# Side-chain substitutions in a nanobody designed against a cro/C1-type protein

The target is an HTH cro/C1-type domain-containing protein.

Target sequence: MRKKEDKYDFRAFGLAIKEARLKRGLTREQVGALIEIDPRYLTNIENKGQHPSIQVLYDLVSLLHVSVDEFFLPANNLVKSTRRLQIEKYMDSFTDKELSLMETLASGINEARNIED

Starting nanobody, numbered sequentially along its chain: QVKLEESGGGLVQAGGSLRLSCAASERPDDNDLVAWFRQAPGAEREFVAVILLSRGGAYYADSVKGRFTISRDNAKVTVYLQMNNLKREDTAVYFCAVNVPLGSGSNLAGYHYWGQGTQVTVSS

Predicted complex (target, then binder):
């Protein structure tokens, strides 16, 4: 059993869910009926940091279009090099085939680096 | 641009049934909400029912709960309102509307796309 201080703090996620629900004009009763959960459970998620089950998490972020990445991927380096940003911009326009070629190139670079170790 | 067309309205005796249809010109997003509203003469437009297209979960106004059922077809381009045990108070123009997540600024809490309405008249 995980200690309380080792658990993810869902309060920021809960606030984002609440704000998205209100922006969409939905009551907790409406959301509860739409995704089949108790409105009181939703209140605890929104206001008290109650962690949702995986199924409820999926239902809420899907219904309310809340970013999963924003809350559940660690915020790392806040500064990206200009070169990195330019590469990312090129990849935004790539087809799946072009992304496959880029993945192959990246794998080859990594393998070459490991060989020189 | 999404266009909504309501059909199935008409004149019916109290206690009778009607089934309204709302057809969309293009399939709404799975996470869009489709709702029915109604407006009686001299009254403000009021909420009736809403369905989540992806799951079929639905919510009803208290005044229609147990009498009305909202549903959708398998292709999710047509939403239905089955109205049973109709009462004179149900007489209104019934509107289909779509709620989109991006909040396009609707007077009715994010319902951006509206049909033209279909008249339902319940006689004694």
């Amino acid at each position: 059993m995980r200690k309380k201080e080792d658990k993810y703090d869902f309060r920021a996620f809960g606030l984002a869910i609440k704000e998205a629900r209100l922006k969409r004009g939905l009551t907790r009763e409406q959301v509860g009926a739409l995704i089949e959960i108790d409105p009181r459970y939703l209140t605890n998620i929104e206001n008290k940091g109650q962690h949702p089950s995986i199924q409820v998490l999926y239902d809420l972020v899907s219904l309310l279009h809340v970013s999963v990445d924003e809350f559940f991927l660690p915020a790392n380096n806040l500064v990206k090099s200009t070169r990195r940003l330019q590469i990312e911009k090129y990849m935004d326009s790539f087809t799946d085939k072009e992304l496959s070629l880029m993945e192959t190139l990246a794998s080859g670079i990594n393998e070459a680096r490991n060989i020189e170790d | 641009q999404v266009k909504l067309e309501e059909s199935g309205g008409g004149l019916v005796q109290a206690g009778g049934s009607l089934r309204l249809s709302c057809a969309a010109s293009e399939r709404p997003d799975d996470n869009d909400l489709v709702a029915w509203f109604r407006q009686a003469p001299g009254a403000e437009r009021e909420f009736v029912a809403v369905i989540l297209l992806s799951r079929g979960g639905a919510y009803y106004a208290d005044s229609v709960k147990g009498r009305f059922t909202i549903s959708r077809d398998n292709a999710k381009v047509t939403v239905y309102l089955q109205m049973n045990n109709l009462k004179r108070e149900d007489t209104a123009v019934y509107f289909c509307a779509v709620n989109v997540p991006l909040g396009s600024g609707s007077n009715l809490a994010g319902y951006h796309y509206w049909g033209q309405g279909t008249q339902v008249t319940v006689s004694s």

All structures and outcomes here come from computational predictions of the interface, not from measurements.

## Candidate 1

The starting nanobody, our first reference, receives N31L, R55H, G57M and A109I. N31 hydrogen-bonds to target R24 and S62, R55 forms salt bridges with target E36 and D59, and G57 and A109 make only glancing contact.

Together the substitutions are predicted to be harmless, but they are not kept. The pose shifts, and L31 and H55 disengage. M57 now lies against target L34 and E36, and binder D32 pairs with target R24, which may offset the losses.

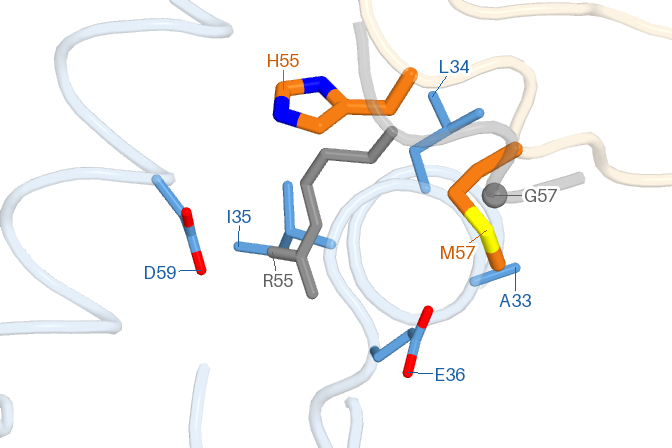
R55H and G57M beside target L34, E36 and D59, with old side chains gray, new ones orange and target residues blue. In every panel, a dashed line is a polar contact in that particular model; the description keeps to bonds found in a majority of the models.

## Candidate 2

Y59R replaces a ring resting on target E29, Q30 and A33, while N99D replaces a hydrogen-bonding partner of target R24.

The pair is predicted to impair binding severely. No reliable pose emerges, so the effects of the two new charges cannot be traced.

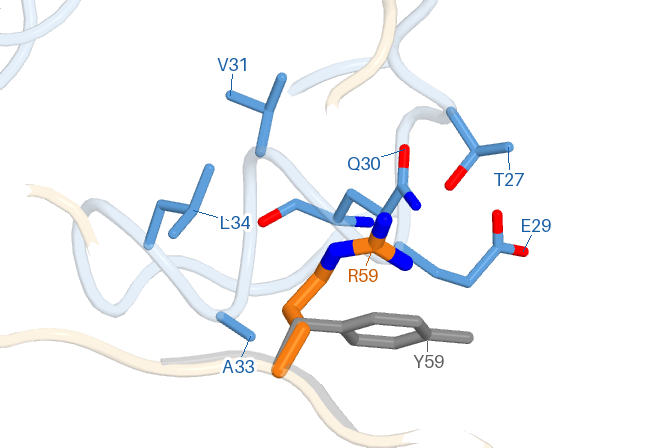
Y59R near target E29, Q30 and A33.

## Candidate 3

R55Q, G57Y, Y59V and P101L alter the salt-bridging arginine, the glycine beside target L34, the tyrosine on target E29, Q30 and A33, and a proline against target R24 and H65.

The calculation strongly disfavors this set and cannot place the nanobody convincingly. Losing charge pairing and ring packing together may be too costly.

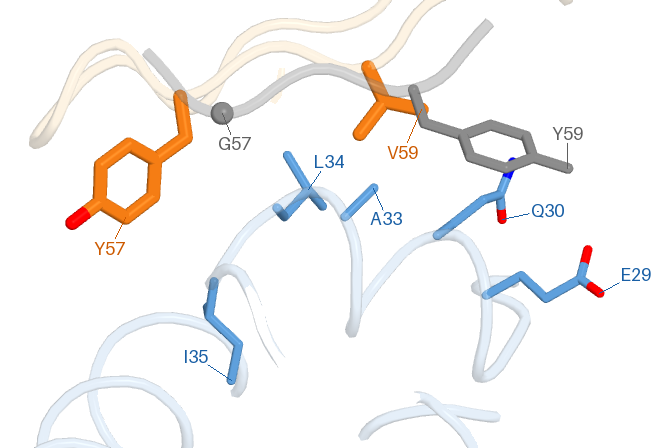
Y59V and G57Y near target Q30, A33 and L34.

## Candidate 4

L52N changes a leucine nestled against target L34 and L63, and Y59V removes the ring from target E29, Q30 and A33.

This candidate is predicted to bind more weakly. In a shifted pose, N52 bonds to the backbone of target L34 but leaves L63, and V59 reaches only target Q30 and L34. The new bond probably fails to repay the lost nonpolar packing.

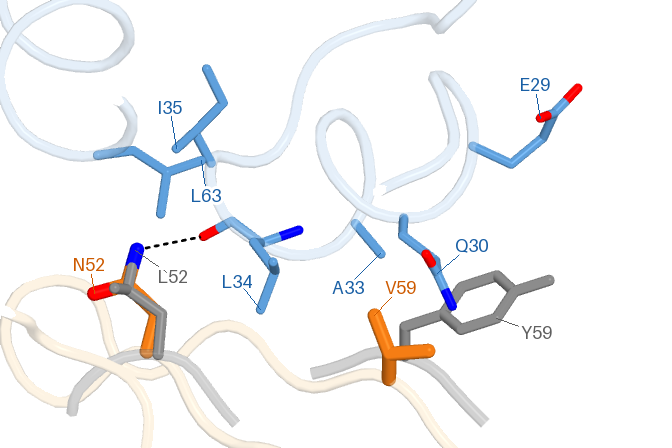
Y59V and L52N near target Q30, L34 and L63.

## Candidate 5

G57S adds a side chain where glycine skims target A33 and L34. P101I replaces the proline against target R24 and H65.

The pair is predicted to improve binding and becomes the reference. S57 rests on target L34 and hydrogen-bonds to its backbone, while I101 keeps proline's partners. The added bond is a plausible cause, although neither substitution is tested alone.

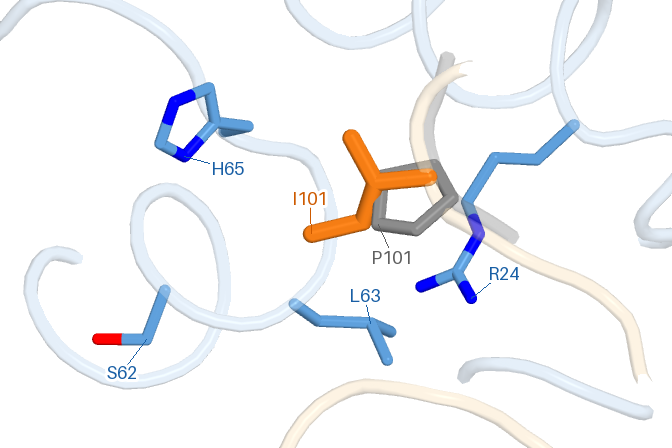
P101I beside target R24 and H65.

## Candidate 6

R55M, I101S, L102W and S104G come together. R55 pairs with target E36 and D59, I101 lies on target R24 and H65, L102 meets target Q86, K89 and Y90, and S104 grazes that same tyrosine.

The combination is computed to be unfavorable. M55 touches target I35 and E36 but cannot form salt bridges, and the other new residues make only faint contact. Lost charge and thinner packing could both contribute.

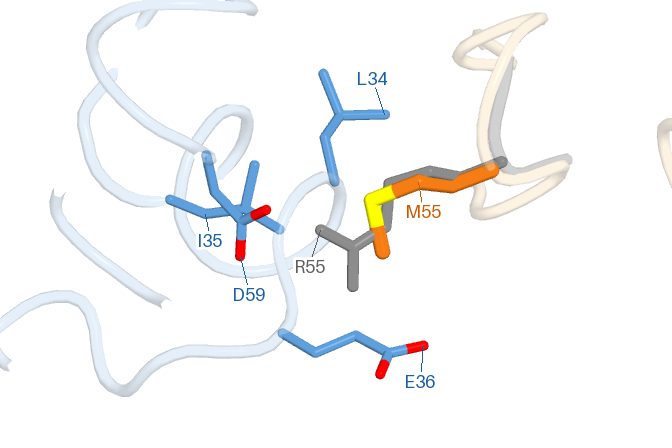
R55M near target I35, E36 and D59.

## Candidate 7

S57G, A58S, Y59E and I101L change the serine bonded to target L34, its lightly engaged neighbor, the ring on target E29, Q30 and A33, and the isoleucine on target R24 and H65.

The set is predicted to be very harmful, with no dependable pose. Removing the serine's hydroxyl while putting an acid near target E29 may explain this.

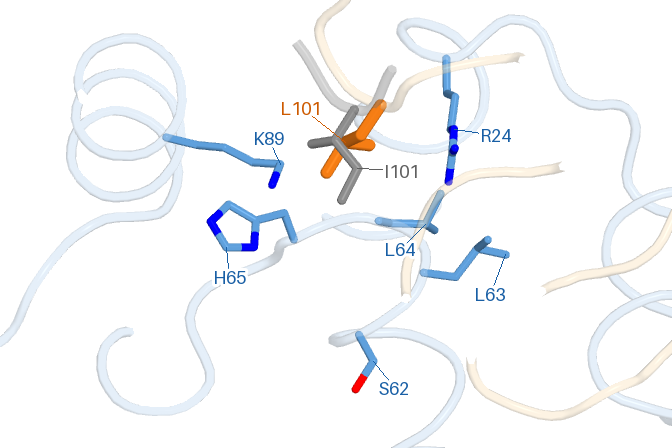
I101L near target R24 and H65.

## Candidate 8

R55Q neutralizes the partner of target E36 and D59, and L102P replaces the leucine on target Q86, K89 and Y90.

Binding is predicted to weaken. Q55 only brushes target L34, as P102 does target K23. The missing salt bridges are a likely cause, though proline may also constrain the CDR3 loop.

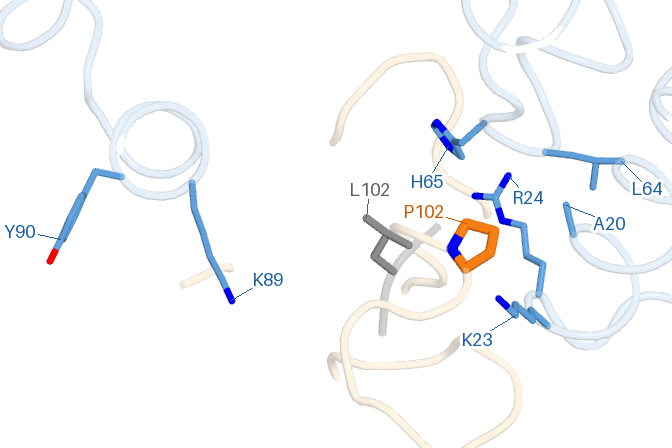
L102P with target K23, K89 and Y90.

## Candidate 9

R55G removes the side chain reaching target I35, E36 and D59, while A109V enlarges a residue just touching target R24.

The calculation disfavors the pair. V109 gains packing against target K23, but G55 holds no lasting contact. A small nonpolar gain apparently cannot replace the arginine's interactions.

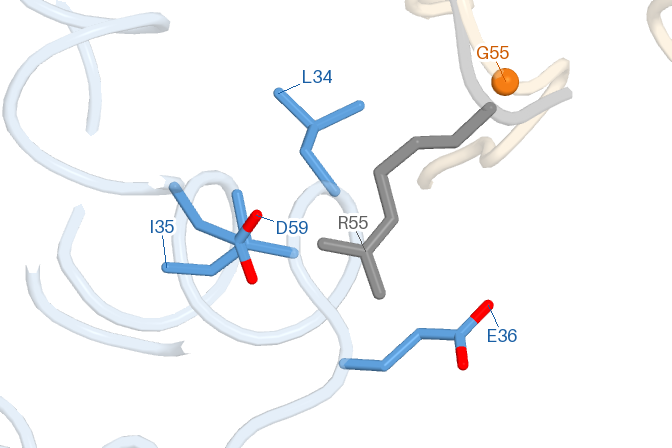
R55G near target I35, E36 and D59.

## Candidate 10

A58T and V100S affect marginal contacts, with A58 near target A33 and L34, and V100 near target R24.

The pair is predicted to be harmless, and the reference stays. Both new residues remain at the fringe, presumably why their hydroxyls matter little.

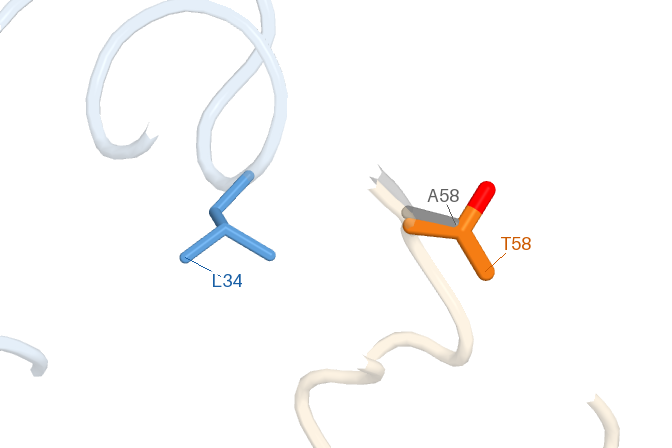
A58T beside target L34.

## Candidate 11

R55Q again replaces the partner of target E36 and D59, now with S104R at a serine grazing target Y90.

This is predicted to impair binding. Q55 scarcely reaches target L34 and D59, and R104 finds no stable partner. Net charge is preserved, suggesting that what counts is where the positive charge sits.

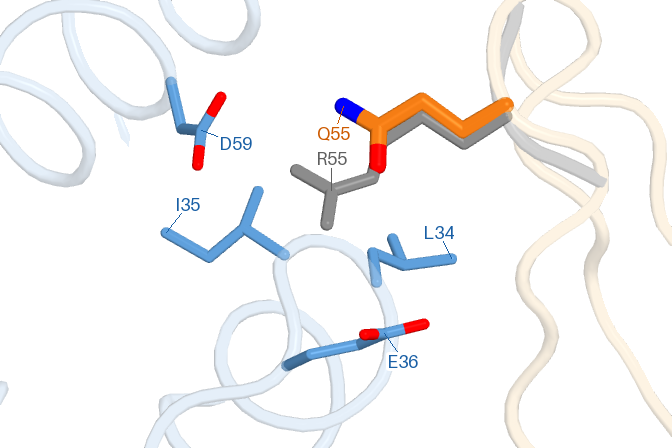
R55Q near target L34, E36 and D59.

## Candidate 12

Y59E exchanges the ring on target E29, Q30 and A33 for an acid, and S104A trims the serine near target Y90.

The result is computed to be unfavorable. E59 keeps target Q30 and A33 but loses E29, and binder N31 loses its bond to target S62. Glutamate probably covers this partly acidic helix surface less well than tyrosine.

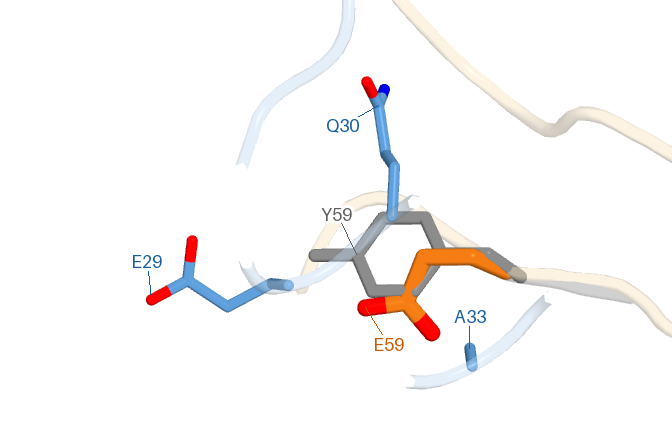
Y59E beside target E29, Q30 and A33.

## Candidate 13

S57D changes the serine bonded to the backbone of target L34, and A58S changes its peripheral neighbor.

The pair is predicted to be harmful. S58 stays peripheral, while D57 loses the bond and sits close to target E36, whose salt bridge with binder R55 disappears. Repulsion between the acids is the likely explanation.

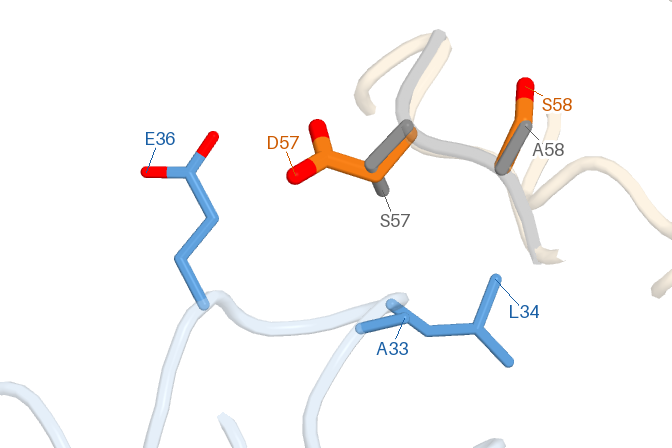
S57D and A58S near target A33, L34 and E36.

## Candidate 14

The substitutions are L33Y, R55S, S57R and G110L. L33 sits among target R24, L26 and L34, R55 and S57 hold the target's L34 to E36 stretch, and G110 skims target R24.

Much weaker binding is predicted, without a trustworthy pose. Crowding around target R24 may compound the loss of the R55 salt bridges.

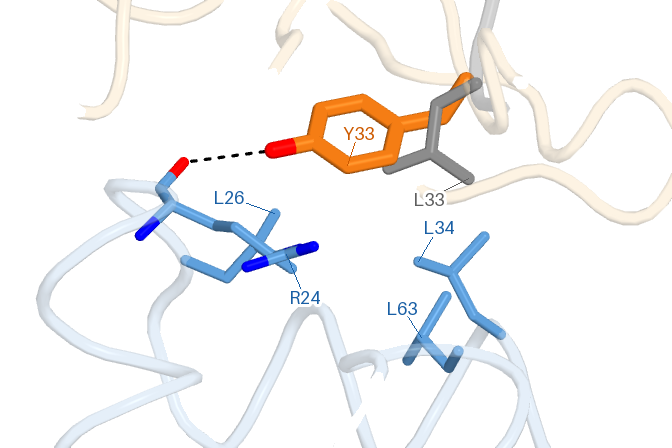
L33Y among target R24, L26 and L34.

## Candidate 15

D29N neutralizes an acid paired with target K89, and N99K replaces the asparagine hydrogen-bonded to target R24.

Predicted binding is essentially unchanged, and neither is kept. N29 disengages, but K99 retains a bond to the backbone of target R24 and reaches L26. Binder N31 and L33 lose target R24 while binder I101 gains a backbone bond to it, so the exchanges may balance.

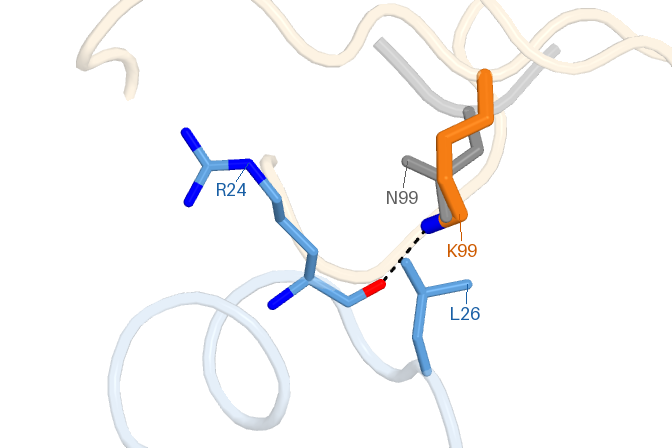
N99K beside target R24 and L26.

## Candidate 16

A58T and V100S return at the fringe, joined by L102Y and L108F. L102 lies against target Q86, K89 and Y90, whereas L108 has no regular partner.

The calculation favors this candidate, which becomes the reference. Y102 merely brushes target H65, F108 stays out of steady contact, and T58 and S100 remain marginal. Since those last two are neutral in candidate 10, L102Y or L108F probably contributes, but the contacts do not explain how.

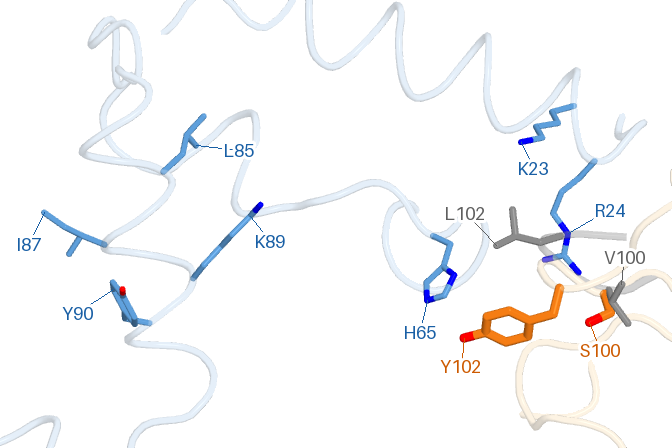
L102Y and V100S with target R24, H65 and K89.

## Candidate 17

N31H, L33F and G110L enlarge residues that respectively bond to, lie against and skim target R24. S57V removes the hydroxyl beside target L34.

The set is computed to be highly unfavorable, and its placement is uncertain. Excess bulk near target R24 and loss of the serine's bond are both plausible causes.

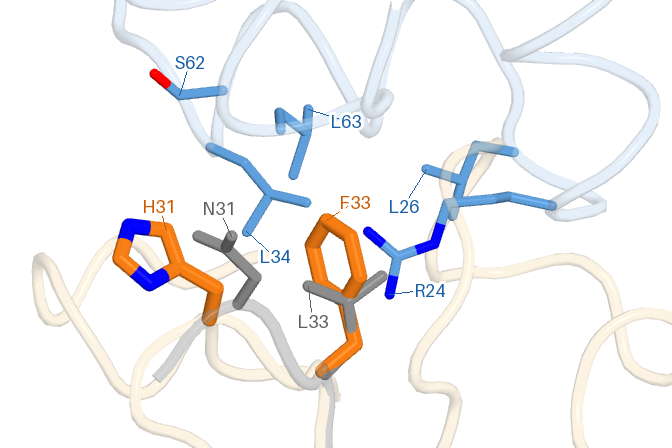
L33F and N31H near target R24, L26 and S62.

## Candidate 18

S57I, Y59F, Y102S and G110S are combined. S57 bonds to target L34, Y59 covers target E29, Q30 and A33, Y102 grazes target H65, and G110 skims target R24 and G25.

These are predicted to impair binding greatly, leaving no clear pose. Lost hydroxyls at 57 and 59, or reduced backbone freedom at 110, could be responsible.

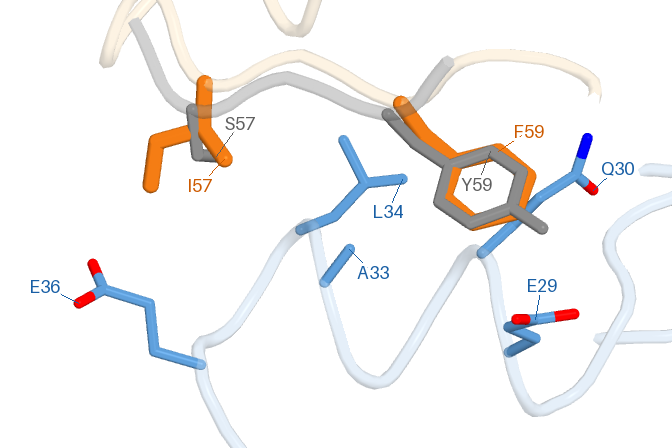
Y59F and S57I near target E29, Q30 and L34.

## The best design and what the predictions favor

Candidate 16 is the best overall, carrying G57S, A58T, V100S, P101I, L102Y and L108F. It is predicted to bind much more tightly than the start, with moderate confidence in the modelled interface.

Final sequence: QVKLEESGGGLVQAGGSLRLSCAASERPDDNDLVAWFRQAPGAEREFVAVILLSRGSTYYADSVKGRFTISRDNAKVTVYLQMNNLKREDTAVYFCAVNSIYGSGSNFAGYHYWGQGTQVTVSS

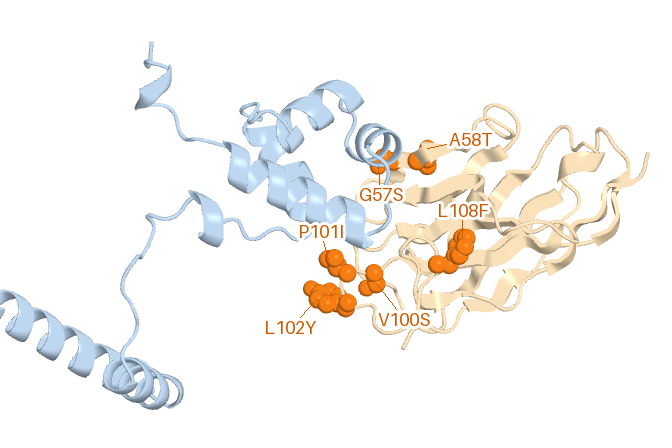
The whole final complex, with the target pale blue, the binder pale orange and side chains that differ from the start as orange spheres.

In the binder's CDR2, the predictions favor leucine at 52 against target L63, arginine at 55 for target E36 and D59, a small hydrogen-bonding serine at 57 for the backbone of target L34, and tyrosine at 59 across target E29, Q30 and A33. Every candidate replacing Y59 fares worse, as does every one replacing R55 except the shifted candidate 1, though all carry other substitutions.

Around target R24, the favored binder offers hydrogen bonds from N31 and N99 and aliphatic packing from L33 and I101. Lysine at 99 appears tolerable, as do small polar residues at 58 and 100.

The predictions argue against acids at binder positions 57 and 59, and against moving the positive charge from 55 to 104. More tentatively, because the evidence comes from heavily substituted candidates, they also discourage aromatic bulk at 33 and replacing the glycine at 110.